# Fitting a helical minibinder to a PilZ domain

The surface covered by the binder was a patch of β-strands and neighboring loops, rich in arginine and dotted with aromatic side chains. It belonged to a PilZ domain-containing protein from Methylobacteriaceae. All structures and binding outcomes described here were computed, and none was measured.

Target sequence: MADWREAVSRGDRPARTPSPKRFRVMQQGRIVLGPEHLLPCIVRDLSPRGASLRLPRPTALPERFDLVIAGHELRTVAVQLRWQRADFAGVTFLPRD

Starting binder, 82 residues: SYKDDLKELKKELKKAGSIKEIEDVFFDILNVLDDGAVDNKSDELAKRFVDLQELVEDKESLKEWKKAAKEIRKTIDEIIAN

The predicted pose of the binder on its target:
Amino acid sequence: MADWREAVSRGDRPARTPSPKRFRVMQQGRIVLGPEHLLPCIVRDLSPRGASLRLPRPTALPERFDLVIAGHELRTVAVQLRWQRADFAGVTFLPRD
Amino acid sequence: SYKDDLKELKKELKKAGSIKEIEDVFFDILNVLDDGAVDNKSDELAKRFVDLQELVEDKESLKEWKKAAKEIRKTIDEIIAN
């Protein structure tokens, strides 16, 4: 019997999966739209899962892109767009590499 | 449900007395809206996420944060009523 298959088909995802804590950072970022196309942004908050970003103007973002975050050192992370509204965007971090 | 989560967070926000406590609850509320927007494919919840971010823009003092918390609770009431 494939009991796990029935549980999955019923949409029995964990009823409560706590989202990781967000922290206000207000750090400079760069959205990599192409080899020679960088869009500056503000990384407003971070969590282990992702970030919220503010763009200088409403700009359509691709589903996936690299984000450079300028903390005390530069970090480049791959992200997936979760939602976008006006000049704000929510992103989720993709696995390393 | 995200509405049940928001009802609980509204209670926590009402009890919060310090900037740190208010900000901690605020970010929990943002997580609920973020997850709700994705889970329900809801432009309205994404809009409300942005609305709350703007409500806390430039807030620094406890007085300002308490005023923002009051507006956040009003926004939660609107979301639940929809």
């Amino acid at each position: 019997m494939a009991d796990w298959r029935e549980a999955v088909s019923r949409g029995d995802r964990p009823a409560r999966t706590p989202s990781p804590k967000r922290f206000r950072v207000m750090q400079q970022g760069r959205i990599v739209l192409g080899p020679e196309h960088l869009l500056p942004c503000i990384v407003r908050d971070l969590s282990p899962r992702g970030a919220s970003l503010r763009l200088p103007r409403p700009t359509a973002l691709p589903e996936r892109f690299d984000l450079v975050i300028a903390g005390h050192e530069l970090r480049t992370v791959a992200v997936q767009l979760r939602w976008q509204r006006a000049d704000f965007a929510g992103v989720t971090f993709l696995p390393r590499d | 449900s995200y509405k049940d989560d928001l009802k609980e967070l509204k209670k926590e926000l009402k009890k919060a007395g310090s900037i740190k406590e208010i900000e901690d609850v605020f970010f929990d509320i943002l997580n609920v809206l973020d997850d709700g927007a994705v889970d329900n494919k809801s432009d309205e919840l994404a809009k409300r996420f942005v609305d709350l971010q703007e409500l806390v823009e430039d807030k620094e003092s406890l007085k300002e944060w308490k005023k923002a918390a009051k507006e956040i609770r009003k926004t939660i009431d609107e979301i639940i009523a929809n």

The binder's helix 2 lay along the target's loop from Ser19 to Arg24 and reached Arg49 and Arg82. Helix 3 covered the strands bearing the target's Arg44, Trp83, Arg85 and Phe88. Each variant was made from, and compared with, the best design so far, called the parent.

## 1. Asp35Glu

Against the parent, the Asp35Glu variant ranked far lower for predicted binding. Asp35, on helix 2, had hydrogen-bonded to the target's Ser19 and formed salt bridges with its Arg49 and Arg82. With glutamate, no reliable binding arrangement emerged. The charge was unchanged, so the extra methylene probably put the carboxylate out of register with these partners. The parent was kept.

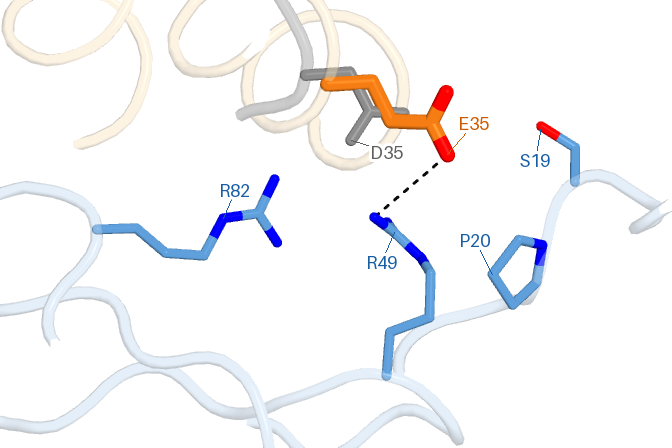
Asp35Glu near the target's Ser19, Arg49 and Arg82, with the old side chain gray, the new one orange and target residues blue. In every panel, a dashed line is a polar contact in that particular model; the discussion ignores those that don't recur across predictions.

## 2. Glu23Asp

When Glu23Asp was introduced, the computed verdict was a severe impairment of binding. Glu23, on helix 2, had only grazed the target's Arg24, yet the variant could not be placed on the target with confidence. So faint a contact did not explain so large a loss. Glutamate stayed.

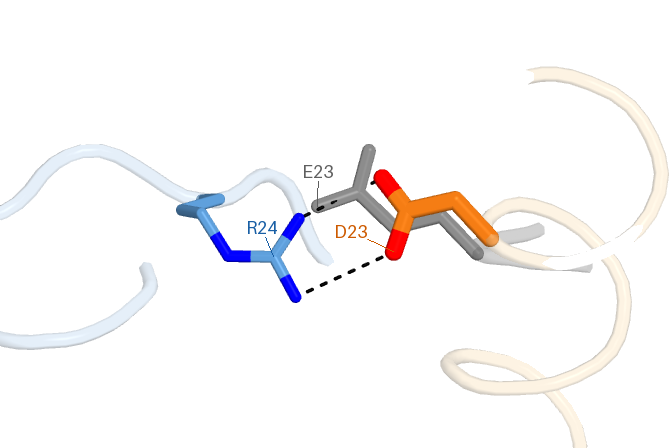
Glu23Asp beside the target's Arg24.

## 3. Phe27Met

Phe27Met was flagged for a predicted gain in affinity. On helix 2, phenylalanine had rested against the target's Arg22, Phe23, Arg24 and Asp45, and methionine kept all but Asp45. The binder's Glu23 gained a salt bridge to the target's Arg24, and its Leu30 settled against Arg22. A flexible chain may have fitted this loop better than a rigid ring, letting its neighbors approach. This variant became the parent.

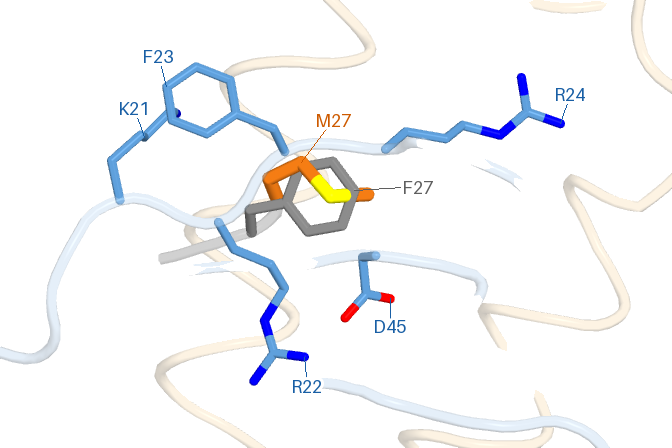
Phe27Met among the target's Lys21, Arg22, Phe23, Arg24 and Asp45.

## 4. Lys47Val

Modelled binding after Lys47Val was much worse than the parent's. Lys47, on helix 3, had lain against the target's Arg85. Valine touched Trp83 as well, but the binder shifted. Its Asn31 gained contacts with the target's Lys21 and Arg22, while its Asp24 and Asp28 lost their bonds to Lys21 and Met27 left the target's Arg24. The local gain apparently came at the expense of helix 2, and the mutation was dropped.

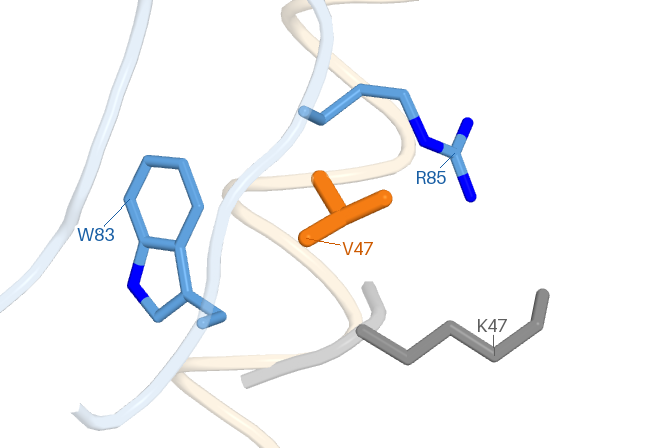
Lys47Val by the target's Trp83 and Arg85, with the old binder laid onto the new pose.

## 5. Phe49His

Taken on its own, Phe49His appeared to disfavor binding in the prediction. The binder's Phe49, on helix 3, had fitted against the target's Arg22, Ser52 and Trp83, whereas histidine reached only Trp83. The binder's Asp24 gained packing against Lys21, but Asp34 lost its salt bridges to the target's Arg49 and Arg82, and Gln53 its hydrogen bond to Ser52. The smaller, more polar ring seemed a poorer filling for this space. Phenylalanine was retained.

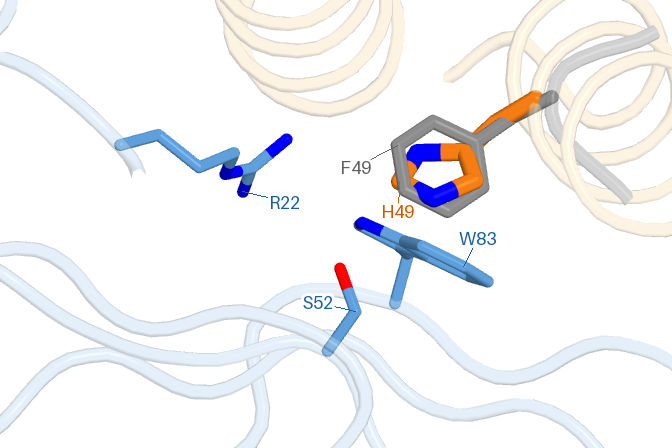
Phe49His with the target's Arg22, Ser52 and Trp83.

## 6. Asp28Asn

The Asp28Asn variant was predicted to bind less tightly than the parent. Asp28, on helix 2, had formed a salt bridge with the target's Lys21, and the neutral amide found no lasting partner. The binder's Asp24 took over the bridge but gave up a backbone hydrogen bond to that lysine. One acid evidently could not do both jobs, so the parent stood.

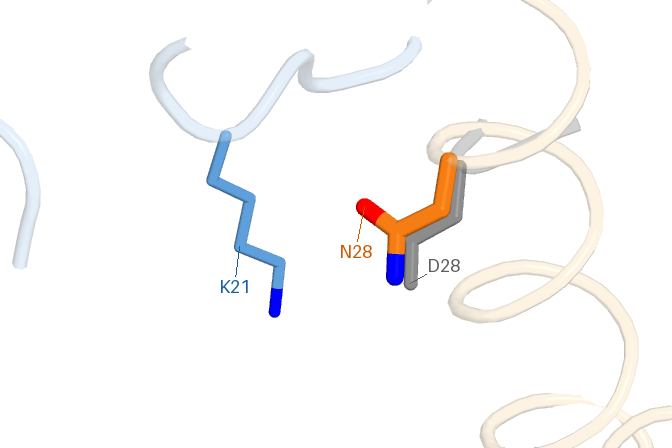
Asp28Asn next to the target's Lys21.

## 7. Asn31Asp + Asp35Glu + Phe49Tyr

Benchmarked against the parent, Asn31Asp + Asp35Glu + Phe49Tyr ranked far lower for computed binding. No dependable complex was obtained. In the parent, Asn31 had hydrogen-bonded to the target's Pro20 backbone and Arg22, Asp35 had held Ser19, Arg49 and Arg82, and Phe49 had met Arg22, Ser52 and Trp83. Asp35Glu alone had produced a similar result, so it may have sufficed here. None of the three was carried forward.

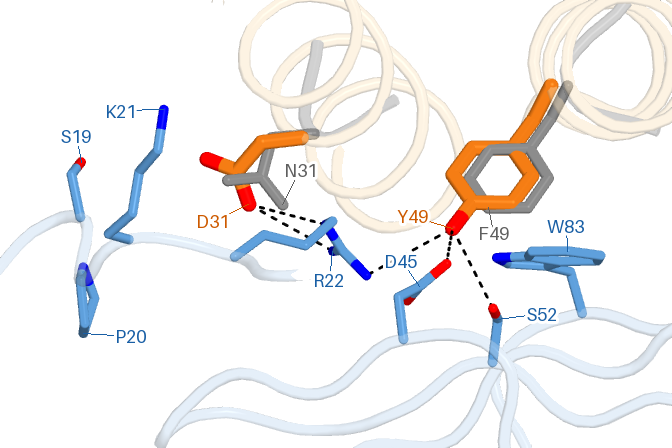
Phe49Tyr and Asn31Asp with the target's Ser19, Pro20, Lys21, Arg22, Asp45, Ser52 and Trp83.

## 8. Glu54Lys

With Glu54Lys, the modelled verdict was a large impairment. The binder's Glu54, on helix 3, had paired with the target's Arg54 and leaned on Phe88, although it also lay near the like-charged Asp87. Lysine left the binder without a credible placement. Facing the arginine with a positive charge probably cost more than relieving the repulsion from Asp87 could repay. The acid stayed.

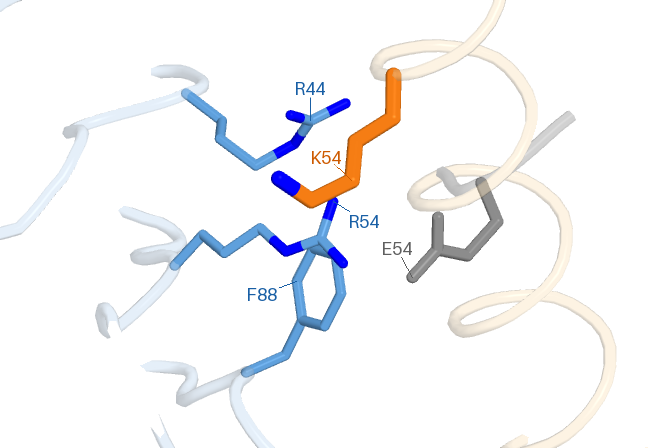
Glu54Lys near the target's Arg44, Arg54 and Phe88, with the variant laid onto the earlier design's pose.

## 9. Asp24Arg

Asp24Arg was flagged for a predicted loss of affinity. The binder's Asp24, on helix 2, had made a backbone hydrogen bond with the target's Lys21. Arginine lost that bond and put a positive charge near the lysine, so repulsion was a likely contributor. The parent was unchanged.

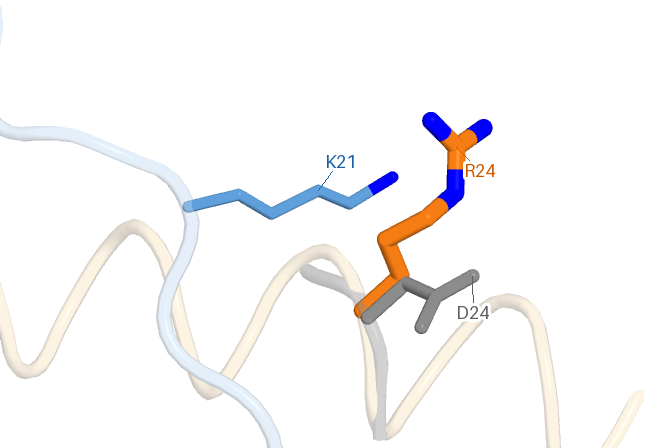
Asp24Arg beside the target's Lys21.

## 10. Asn31Asp

Computed binding after Asn31Asp alone was worse than the parent's. Aspartate formed a salt bridge with the target's Arg22, but this replaced asparagine's packing and hydrogen bond there and its bond to the Pro20 backbone. The binder's Asp35 also lost hold of Ser19. An amide can donate a hydrogen bond to a backbone carbonyl and a carboxylate cannot, which may explain why extra negative charge did not help on this basic surface. Asparagine was kept.

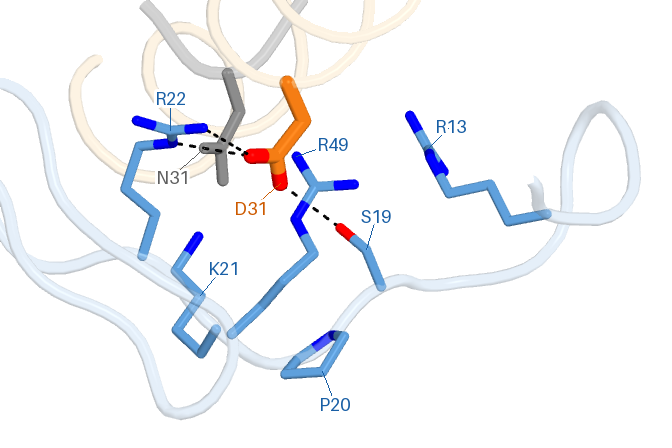
Asn31Asp among the target's Arg13, Ser19, Pro20, Lys21, Arg22 and Arg49.

## 11. Gln53His

By itself, Gln53His appeared to favor binding in the model. Gln53, on helix 3, had hydrogen-bonded to the target's Arg44, Asp45 and Ser52 while resting on Arg44 and Phe88. Histidine kept that packing but only the bond to Asp45, and the binder's Trp65, on helix 4, came into contact with the target's Arg24. A flat ring against the arginine and phenylalanine may have been worth more than the lost bonds. This variant became the parent.

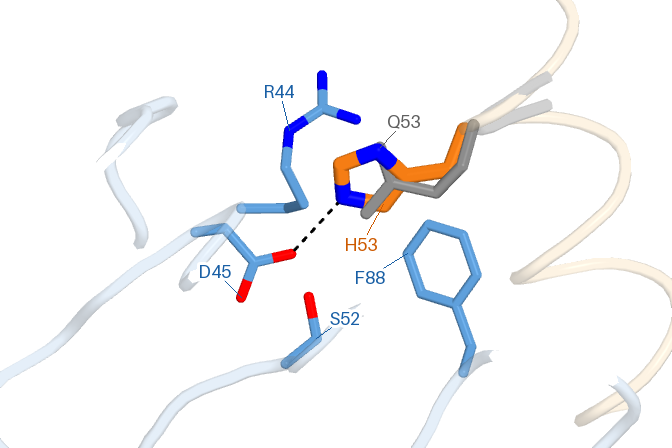
Gln53His with the target's Arg44, Asp45, Ser52 and Phe88.

## 12. Asp34Glu + Glu57Asp + Ser61Thr

The Asp34Glu + Glu57Asp + Ser61Thr variant was predicted to bind more tightly than the parent. On helix 2, Glu34 preserved the aspartate's salt bridges to the target's Arg22, Arg49 and Arg82, along with its packing and hydrogen bond to Trp83. On helix 3, Asp57 kept the bridge to the target's Arg44 but lost the one to Arg54 and a backbone hydrogen bond with Arg24. Binder position 61, in a loop, had no persistent target contact in either form.

Elsewhere, the binder's Phe49 reached Phe88 and its Val50 left Arg85. The contacts offered no clear explanation, and no single mutation could be credited. All three were carried forward.

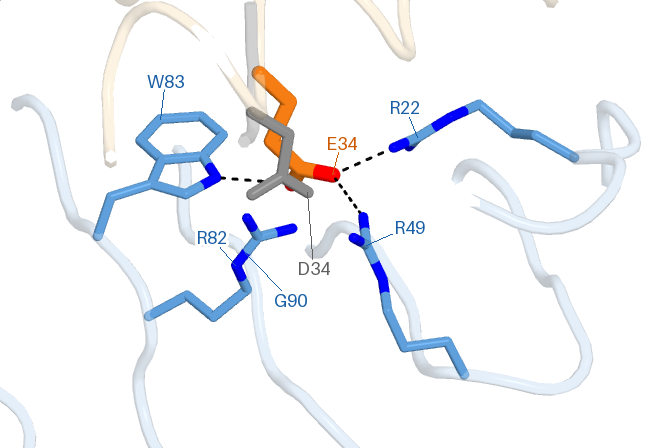
Asp34Glu among the target's Arg22, Arg49, Arg82, Trp83 and Gly90.

## 13. Asp43Glu

Compared with the parent, Asp43Glu ranked lower for predicted binding. Asp43, on helix 3, had both packed against and salt-bridged the target's Arg85. Glutamate kept only the bridge, and the binder's Ala46 lost contact with Trp83. The longer chain may have held this end of the helix away from the strand. It was not adopted.

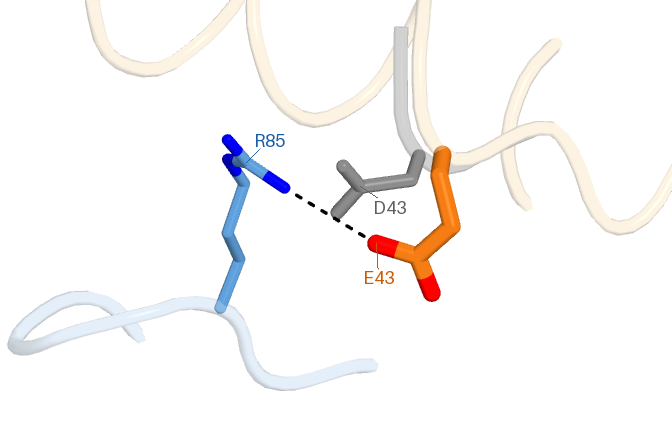
Asp43Glu beside the target's Arg85.

## 14. Asp39Glu

On introducing Asp39Glu, the computed verdict was impaired binding. Neither acid at this helix 2 position touched the target consistently, so the contacts left the result unexplained. The parent remained.

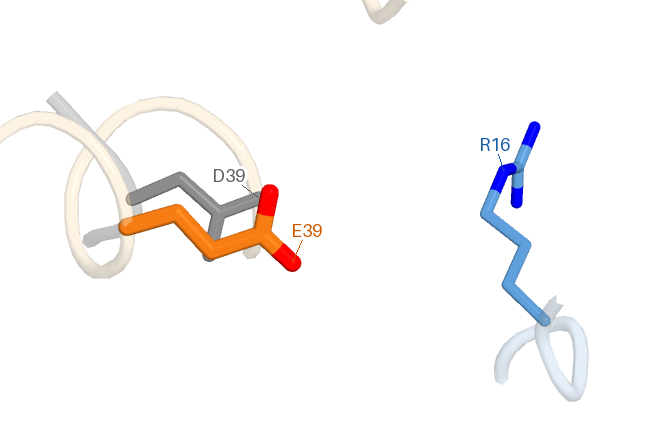
Asp39Glu shown with the target's Arg16.

## 15. Phe49Tyr

Phe49Tyr alone was flagged for an expected loss of affinity. Tyrosine hydrogen-bonded to the target's Arg22 and Asp45 and still lay against Ser52 and Trp83. However, it gave up phenylalanine's packing on Arg22 and Phe88, and the binder's Leu30 also left Arg22. Together with the histidine result, this suggested that close nonpolar packing mattered more here than polar bonds. Phenylalanine stayed.

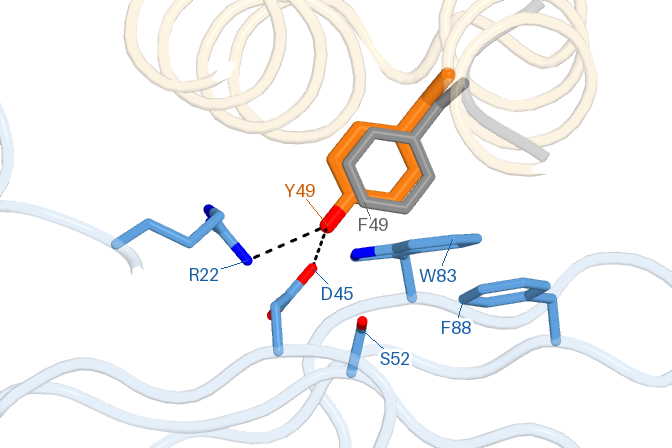
Phe49Tyr among the target's Arg22, Asp45, Ser52, Trp83 and Phe88.

## 16. Ala46Val

Predicted binding after Ala46Val was better than the parent's. Ala46, on helix 3, had touched only the target's Trp83. Valine reached Arg85 too, and the binder's Val50 regained that arginine. The binder's Asp43 lost both its packing and its salt bridge with Arg85, and Phe49 left Ser52. Fuller nonpolar coverage of the tryptophan and arginine apparently outweighed these losses, and the mutation was kept.

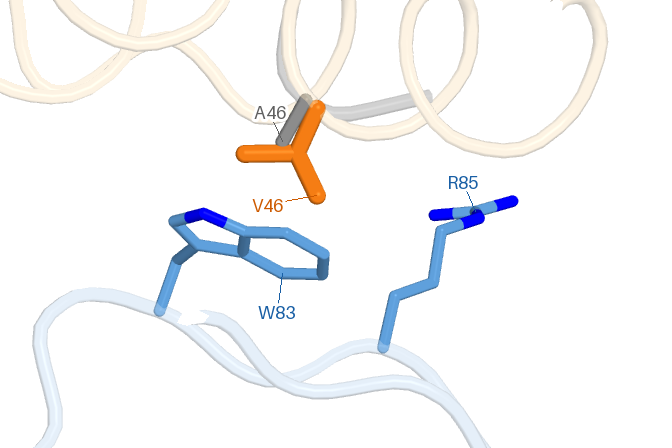
Ala46Val against the target's Trp83 and Arg85, with the old binder laid onto the new pose.

## The resulting design

The best design carried Phe27Met + Asp34Glu + Ala46Val + Gln53His + Glu57Asp + Ser61Thr. It ranked far above the starting binder for predicted binding, with a confidently modelled interface.

Final sequence: SYKDDLKELKKELKKAGSIKEIEDVFMDILNVLEDGAVDNKSDELVKRFVDLHELVDDKETLKEWKKAAKEIRKTIDEIIAN

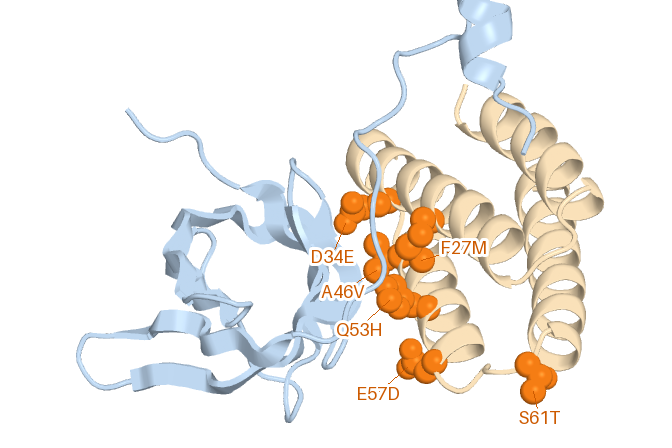
The whole final complex, with the target pale blue, the binder pale orange and side chains that differ from the start as orange spheres.

## What the target asked of a binder

The predictions favored acids facing the target's basic residues. Binder positions 34 and 35 engaged the target's Arg49 and Arg82, and binder Asp24 and Asp28 held Lys21. Binder Glu23 paired with the target's Arg24, while Glu54 and Asp57 together met its Arg44 and Arg54. Length mattered: aspartate was preferred at binder positions 35, 39 and 43, and glutamate at 23.

The predictions also favored close packing, with the binder's Met27 on the target's Arg22 to Arg24 loop and its Val46, Phe49 and Val50 over Trp83. Binder His53 suited the target's Arg44 and Phe88, and a neutral amide at binder position 31 suited the loop backbone.

They disfavored positive charge at binder positions 24 and 54, loss of charge at 28, an acid at 31, more polar rings at 49, and valine in place of lysine at 47. An added salt bridge or hydrogen bond was no assurance of better predicted binding when it displaced existing contacts.